# Mutating an antibody Fv against an SDR family oxidoreductase

A surface that mixes acidic, basic and nonpolar side chains poses a chemical problem: a binder has to cover the greasy patches while leaving nearby charges either paired or wet. The site studied here, on an SDR family oxidoreductase from Pseudomonadota, is such a surface, formed mainly by two helices and a strand. All structures and outcomes below were predicted by a model, and none was measured in an experiment.

Target sequence: MQENKVIIITGGSSGIGRAAALRFANQGDKVLITGRRAGPIEKTMAEHQNIAGLIADTASAEDAERTIAEAIGKWGRLDTLVNNAGAGAIL

Starting Fv: VH: EVQLEQSGAELMKPGASVKISCKATGYIVILHYLEWIKQRPGHSLEWIGEILAYRGKEYYNEKVKGKVTFTADASSNTAYMQLSSLTSEDSAVYYCARFEFPGAYWGQGTTLTVSS VL: DIELTQSPATLSVTPGDSVSLSCRASQSVDERLHWYQQKSHESPRLLIKYAEFSASGIPSRFSGSGSGTDFTLSINSVETEDFGVYFCQQSKKLPFTFGGGTKLDIK

Numbering is sequential along each chain and follows no antibody scheme. Binder residues are marked VH or VL, and unmarked residues belong to the target.

At the start, VL lay mostly over the helix carrying Ala38 and Glu42 and the strand carrying Ile55, while VH lay mostly along the helix carrying Arg66. Salt bridges joined VH Glu50 to Arg66, VH Lys57 to Glu65, VL Arg32 to Asp63 and VL Lys49 to Glu42. Each trial was made on the best design so far and compared with it.

Trial 1. VH Pro102Thr, in CDR-H3, ranked far better and was carried forward. The proline had made no stable target contact, and the threonine only grazed Met45. Its neighbour VH Phe101, however, gained packing against Ala38 and Ile41. Elsewhere, VH His32 traded a hydrogen bond to Glu70 for one to the Gly73 backbone, and VH Tyr33 left Ala69. Proline restricts the backbone, so removing it may have let the loop seat its phenylalanine better.

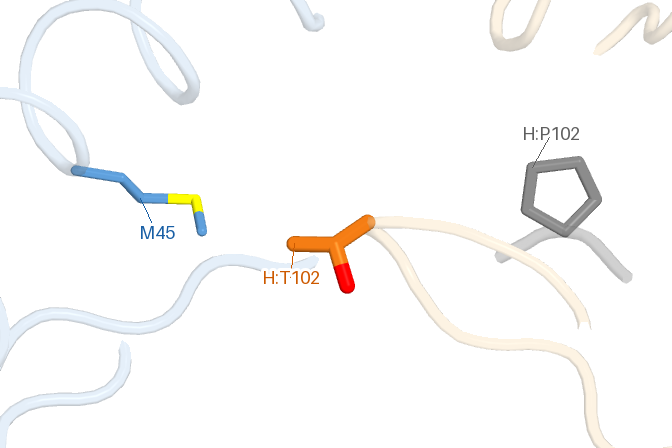
VH Pro102Thr beside target Met45, with the old binder laid onto the new pose, the old side chain gray, the new one orange and the target blue. The close-ups each come from a single predicted structure, whose polar contacts are dashed; the text follows the consensus of the predictions, so the two can differ.

Trial 2. VH Tyr33Asp + VH Leu52Phe + VL Arg32Phe + VL Lys49Asn gave a large predicted loss and was discarded. VH Asp33 added a salt bridge to Arg66, and VH Phe52 spread over Glu65, Arg66 and Ala69. VL Phe32 still lay against Ile55 but could not pair with Asp63, and VL Asn49 gave up the bridge to Glu42. The lost charge pairs may have outweighed the new contacts, though no mutation was isolated here.

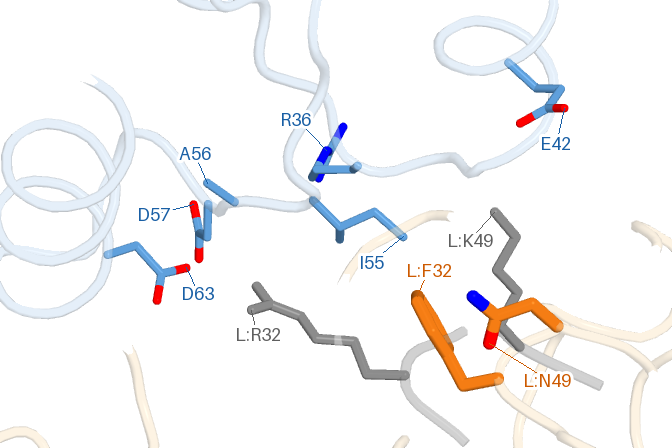
VL Arg32Phe + VL Lys49Asn, with target residues including Glu42, Ile55 and Asp63.

Trial 3. VL Leu94Ile, in CDR-L3, ranked about the same, so the leucine stayed. Both side chains rested against Glu62. They are nonpolar isomers, and moving the branch point apparently mattered little here.

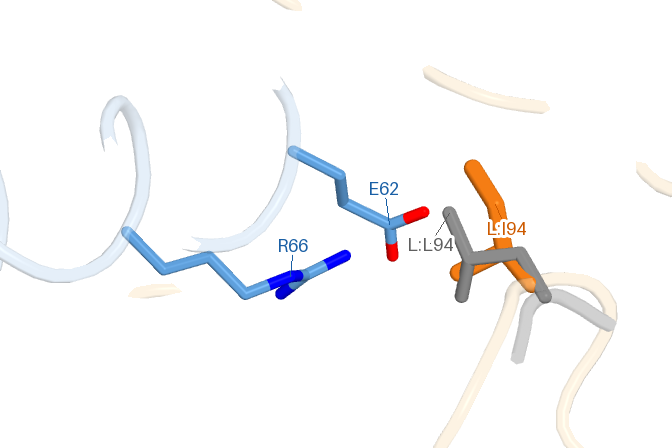
VL Leu94Ile beside target Glu62 and Arg66.

Trial 4. VH Leu31Gln + VH Glu50Arg + VL Phe53His + VL Leu94Arg was far inferior by the score and was dropped. VH Gln31 settled against Gly73, VL His53 left Gly39 but hydrogen-bonded to Glu42, and both new arginines paired with Glu62. The reversal at VH position 50, however, replaced a salt bridge to Arg66 with a positive charge close to it. That repulsion is a plausible cause, although the other mutations may have contributed.

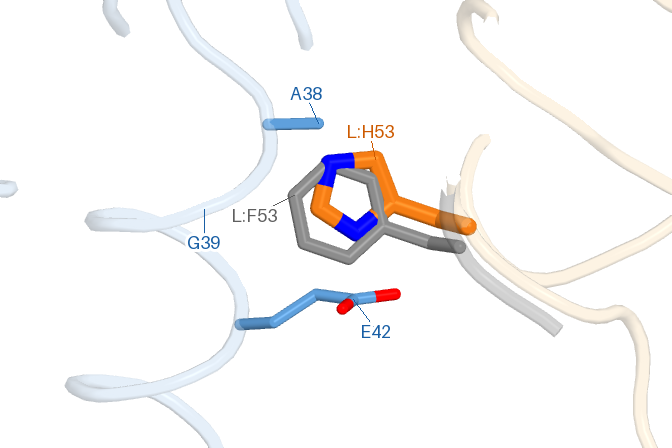
VL Phe53His beside target Ala38, Gly39 and Glu42.

Trial 5. VL Phe53Leu, in CDR-L2, produced a predicted gain and became the best design so far. The leucine covered Ala38, Gly39 and Glu42 just as the ring had, while VH Phe101 lost packing against Ile55. A smaller aliphatic group may fit this helix face more easily, but the contacts do not explain the gain.

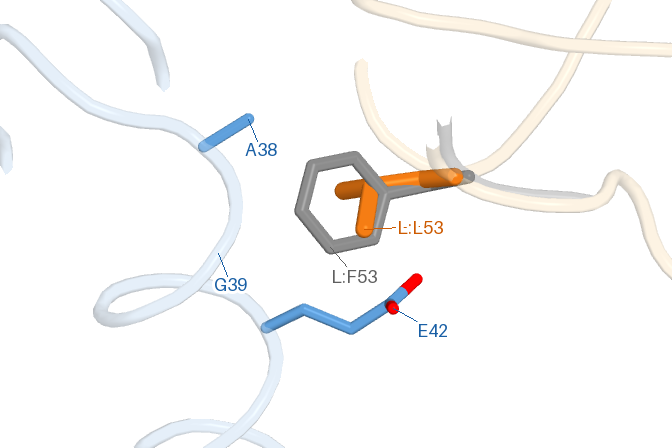
VL Phe53Leu beside target Ala38, Gly39 and Glu42.

Trial 6. For VH Tyr54Ser + VH Ala104Met + VL Ala55Val + VL Leu94Ile, the predicted effect was positive, and all four were kept. VH Ser54 gave up the tyrosine's contact with Ile72, VL Ile94 left Glu62 and only brushed Arg66, and VL Leu53 came off Gly39. VH position 104 and VL position 55 had no stable target contact before or after. The contacts offer no reason for the gain, which might have come from how the loops were supported within the Fv.

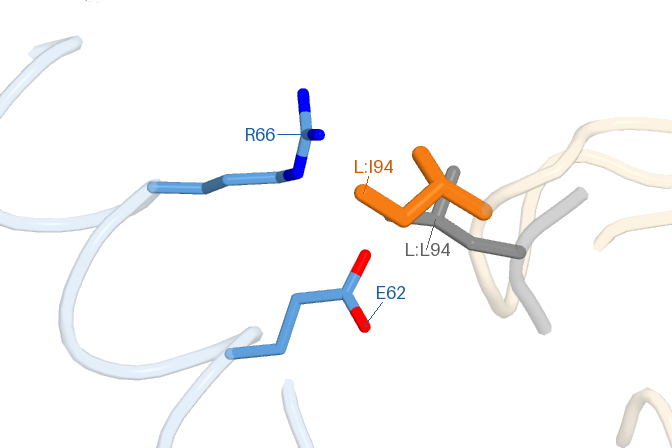
VL Leu94Ile with target Glu62 and Arg66.

Trial 7. VL Arg32Phe, in CDR-L1, ranked far worse on its own and was rejected. The arginine had lain against Ile55, hydrogen-bonded to its backbone and formed a salt bridge with Asp63. With phenylalanine, the complex could not be modelled reliably. A phenyl ring offers neither charge nor a hydrogen-bond donor, which probably explains this loss and may explain part of that in trial 2.

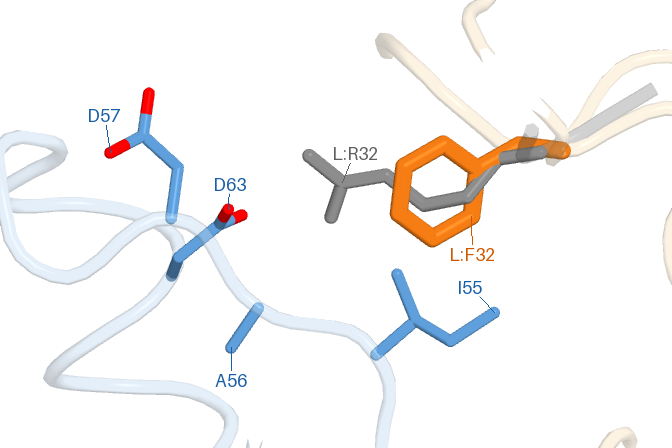
VL Arg32Phe with target Ile55, Ala56, Asp57 and Asp63.

Trial 8. VL Ile94Leu left the ranking essentially unchanged, and the isoleucine remained. Either residue made only glancing contact with Arg66. Because this reversed one mutation from trial 6 at no clear cost, that earlier gain probably arose among the other three.

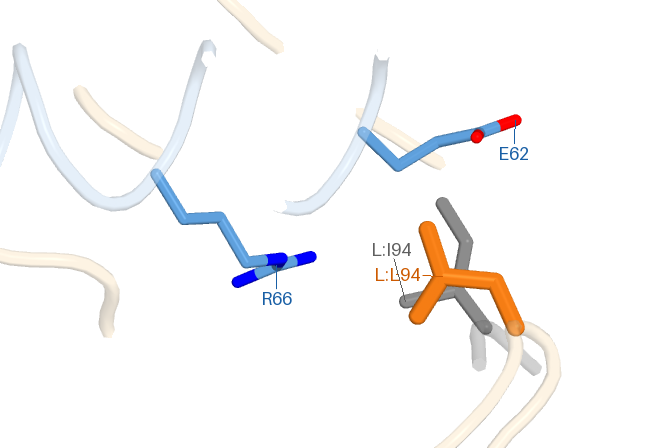
VL Ile94Leu beside target Glu62 and Arg66.

Trial 9. VH Glu50Met + VL Glu31Lys + VL Leu53Phe + VL Phe96Asn brought a large predicted loss and was set aside. VH Glu50 had paired with Arg66, while VL Glu31 had paired with Arg37 and hydrogen-bonded to the Ala38 backbone. VL Leu53 had covered Ala38 and Glu42, and VL Phe96 had grazed Arg66. No dependable pose emerged for the mutant. Removing acids that faced target arginines, and making one a base, is a likely but unisolated cause.

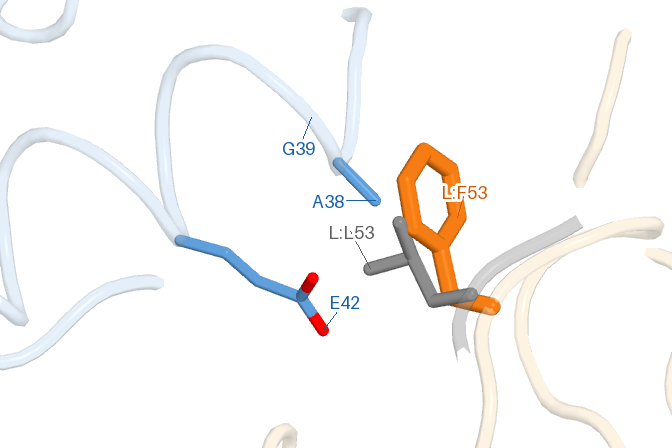
VL Leu53Phe with target Ala38, Gly39 and Glu42.

Trial 10. The predicted effect of VH Phe101Leu was strongly negative, so the phenylalanine stayed. Its ring had reached across Ala38, Ile41, Glu42, Met45 and Gly53, between helix and strand. Leucine lost Met45 and Gly53 while picking up Leu54, and VL Leu53 regained Gly39. Hydrophobicity alone seemed insufficient, as this patch probably needs the breadth of the ring.

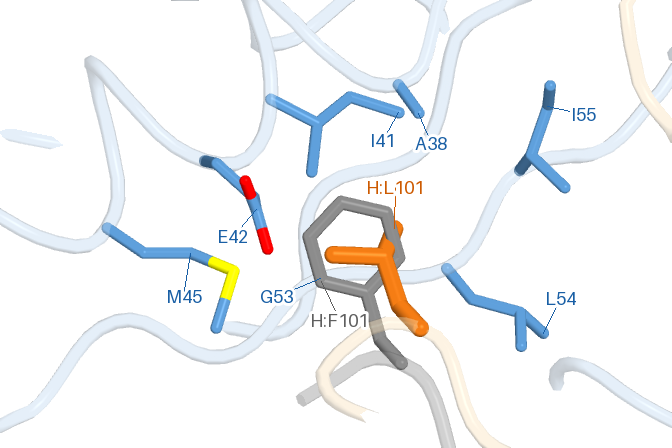
VH Phe101Leu among target residues including Ala38, Ile41, Met45, Gly53 and Leu54.

Trial 11. VL Tyr50Arg, in CDR-L2, was far inferior by the score and was not kept. Arginine preserved the packing against Ala38 and Ile55, but the neighbouring framework residue VL Lys49 lost its bridge to Glu42. Relief of a like-charge approach between VH Arg98 and Lys74 did not compensate. A flexible cation probably suits this nonpolar patch less well than a ring, and it may have displaced the adjacent lysine.

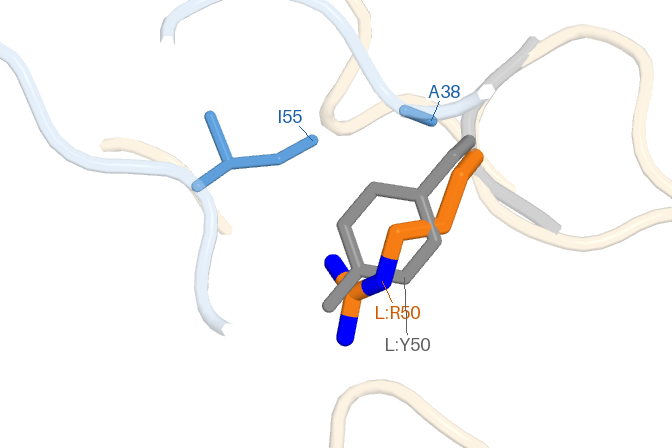
VL Tyr50Arg beside target Ala38 and Ile55.

Trial 12. VL Arg32Tyr ranked far worse, and the arginine was retained. The mutant could not be placed on the target with confidence. Tyrosine can donate a hydrogen bond, as the arginine did to the Ile55 backbone, but it cannot form the salt bridge to Asp63. Together with trial 7, this suggests that the position depends on arginine's charge and reach.

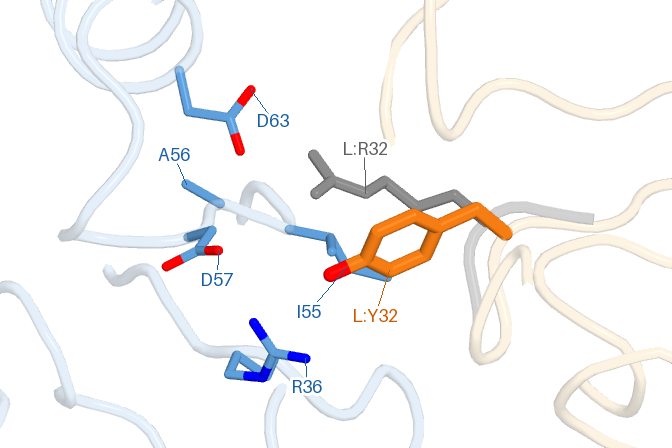
VL Arg32Tyr with target residues including Arg36, Ile55 and Asp63.

Trial 13. VH Lys57Tyr, in CDR-H2, had a roughly neutral predicted effect and was not adopted. By this stage the lysine only skimmed Glu65, and the tyrosine found no stable partner. VH Tyr33 gained contact with Ala69 and VL Ile94 with Glu62, to no clear benefit. A residue that began in a salt bridge had apparently become dispensable.

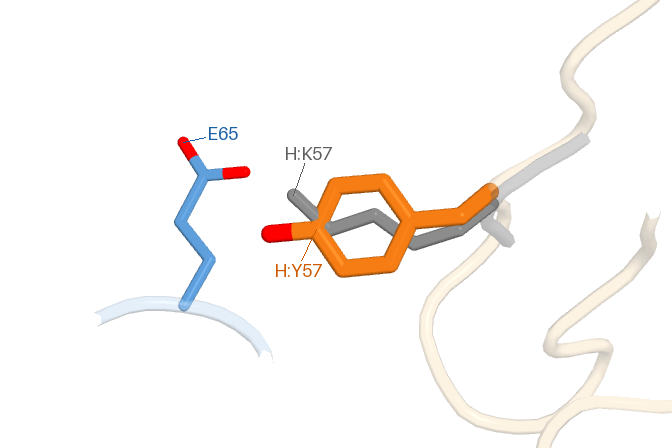
VH Lys57Tyr near target Glu65.

Trial 14. VH Tyr33Arg + VH Glu50Lys + VL Lys93Arg + VL Ile94Pro led to a large predicted loss and was discarded. VH Arg33 paired with Glu62 but brought its charge close to Arg66, and VH Lys50 lost the bridge to that residue. The VL mutations removed light contacts with Glu62 and Arg66. The pose shifted, moving VH His32 from Gly73 and Lys74 to Ala69. As in trial 4, positive charge around Arg66 was a likely cause.

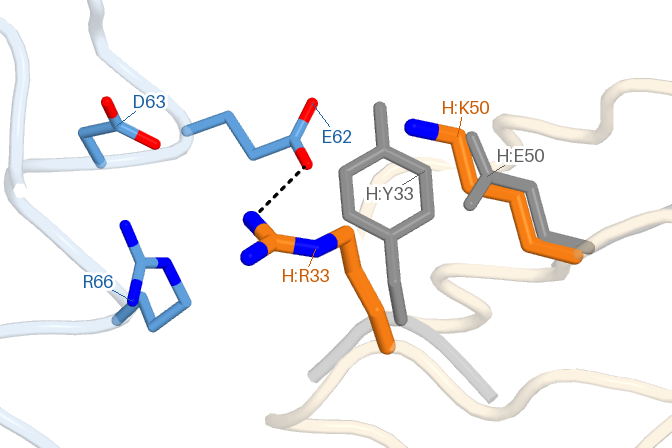
VH Tyr33Arg + VH Glu50Lys with target Glu62, Asp63 and Arg66, the old binder laid onto the new pose.

Trial 15. With VH Tyr33Leu + VH Leu52Ala + VL Tyr50Asp + VL Leu53Phe, the design ranked far worse and was dropped. VH Tyr33 had rested on Arg66 and VH Leu52 had grazed Ala69, while VL Tyr50 and VL Leu53 had together covered Ala38, Glu42 and Ile55. The new pose was too uncertain to interpret. Losing both tyrosine rings and putting an acid by a nonpolar patch could each have contributed.

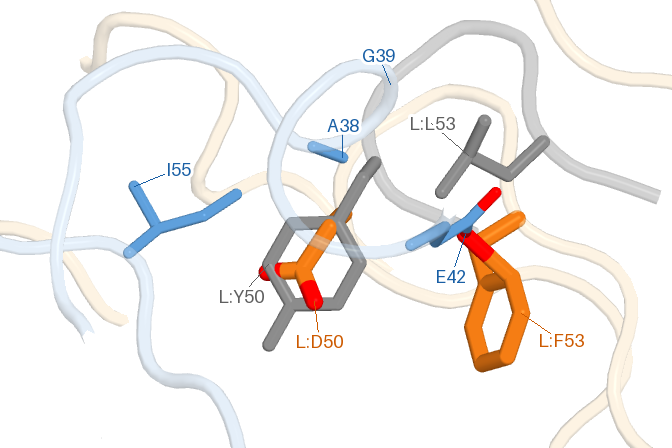
VL Leu53Phe + VL Tyr50Asp with target Ala38, Gly39, Glu42 and Ile55.

Trial 16. VH Tyr33Phe, in CDR-H1, was about level by the score, so the tyrosine stayed. Both rings lay against Arg66, and VH Tyr59 gained a hydrogen bond to Glu65. The hydroxyl at VH position 33 therefore seemed to add little.

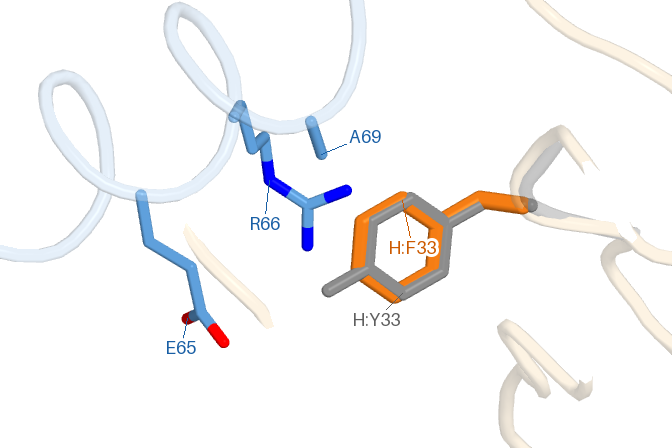
VH Tyr33Phe beside target Glu65, Arg66 and Ala69.

Trial 17. VH Glu50Asp + VL Glu31Asn + VL Tyr50Leu + VL Leu53Pro had a strongly negative predicted effect and was rejected. The mutations shortened the acid that had paired with Arg66, neutralised the partner of Arg37, removed the ring from Ala38 and Ile55, and put a proline where leucine had met Ala38 and Glu42. Without a trustworthy model of the complex, their effects could not be separated.

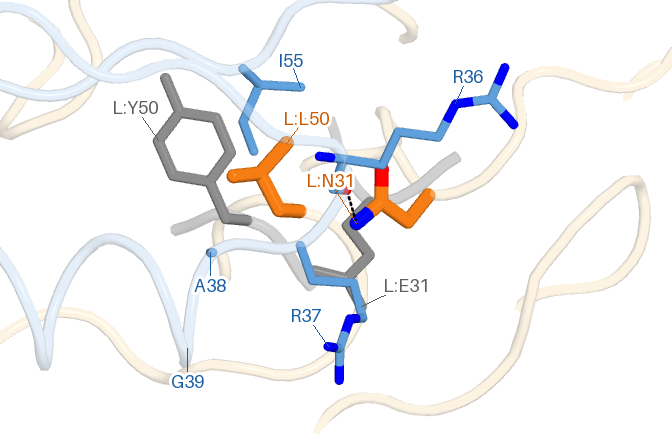
VL Glu31Asn + VL Tyr50Leu with target residues including Arg37, Ala38 and Ile55.

The best design overall came from trial 6. It carried VH Tyr54Ser + VH Pro102Thr + VH Ala104Met + VL Phe53Leu + VL Ala55Val + VL Leu94Ile, ranked far better than the start, and had a confidently predicted interface.

Final Fv: VH: EVQLEQSGAELMKPGASVKISCKATGYIVILHYLEWIKQRPGHSLEWIGEILASRGKEYYNEKVKGKVTFTADASSNTAYMQLSSLTSEDSAVYYCARFEFTGMYWGQGTTLTVSS VL: DIELTQSPATLSVTPGDSVSLSCRASQSVDERLHWYQQKSHESPRLLIKYAELSVSGIPSRFSGSGSGTDFTLSINSVETEDFGVYFCQQSKKIPFTFGGGTKLDIK

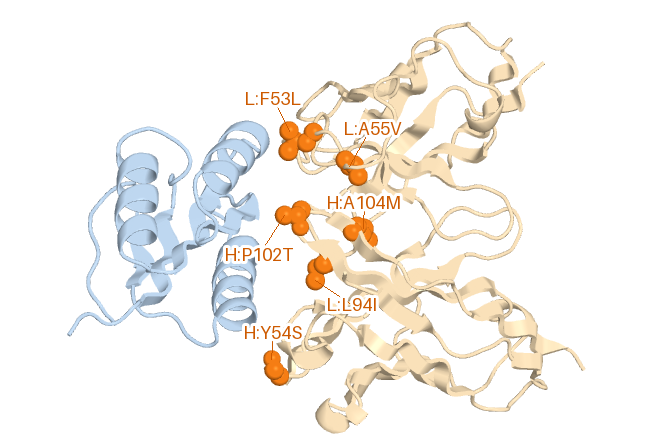
The whole final complex, with the target pale blue, the binder pale orange and the side chains that differ from the start as orange spheres.

Against this target, the predictions most clearly favor three side chains, each tested by single mutation: a broad phenylalanine at VH 101 between helix and strand, a tyrosine at VL 50 over Ala38 and Ile55, and an arginine at VL 32 reaching Asp63 and the Ile55 backbone. Beside them, they prefer threonine to proline at VH 102 and leucine to phenylalanine at VL 53.

They also appear to favor matched charges, with VH Glu50 facing Arg66, VL Glu31 facing Arg37 and VL Lys49 facing Glu42, although these positions were changed only in combinations. There was more freedom at VH 33 (tyrosine or phenylalanine), VH 57 (lysine or tyrosine) and VL 94 (leucine or isoleucine). The predictions argue against placing positive charge beside Arg66, shrinking VH Phe101, putting a charge at VL 50, or trading VL Arg32 for an aromatic ring.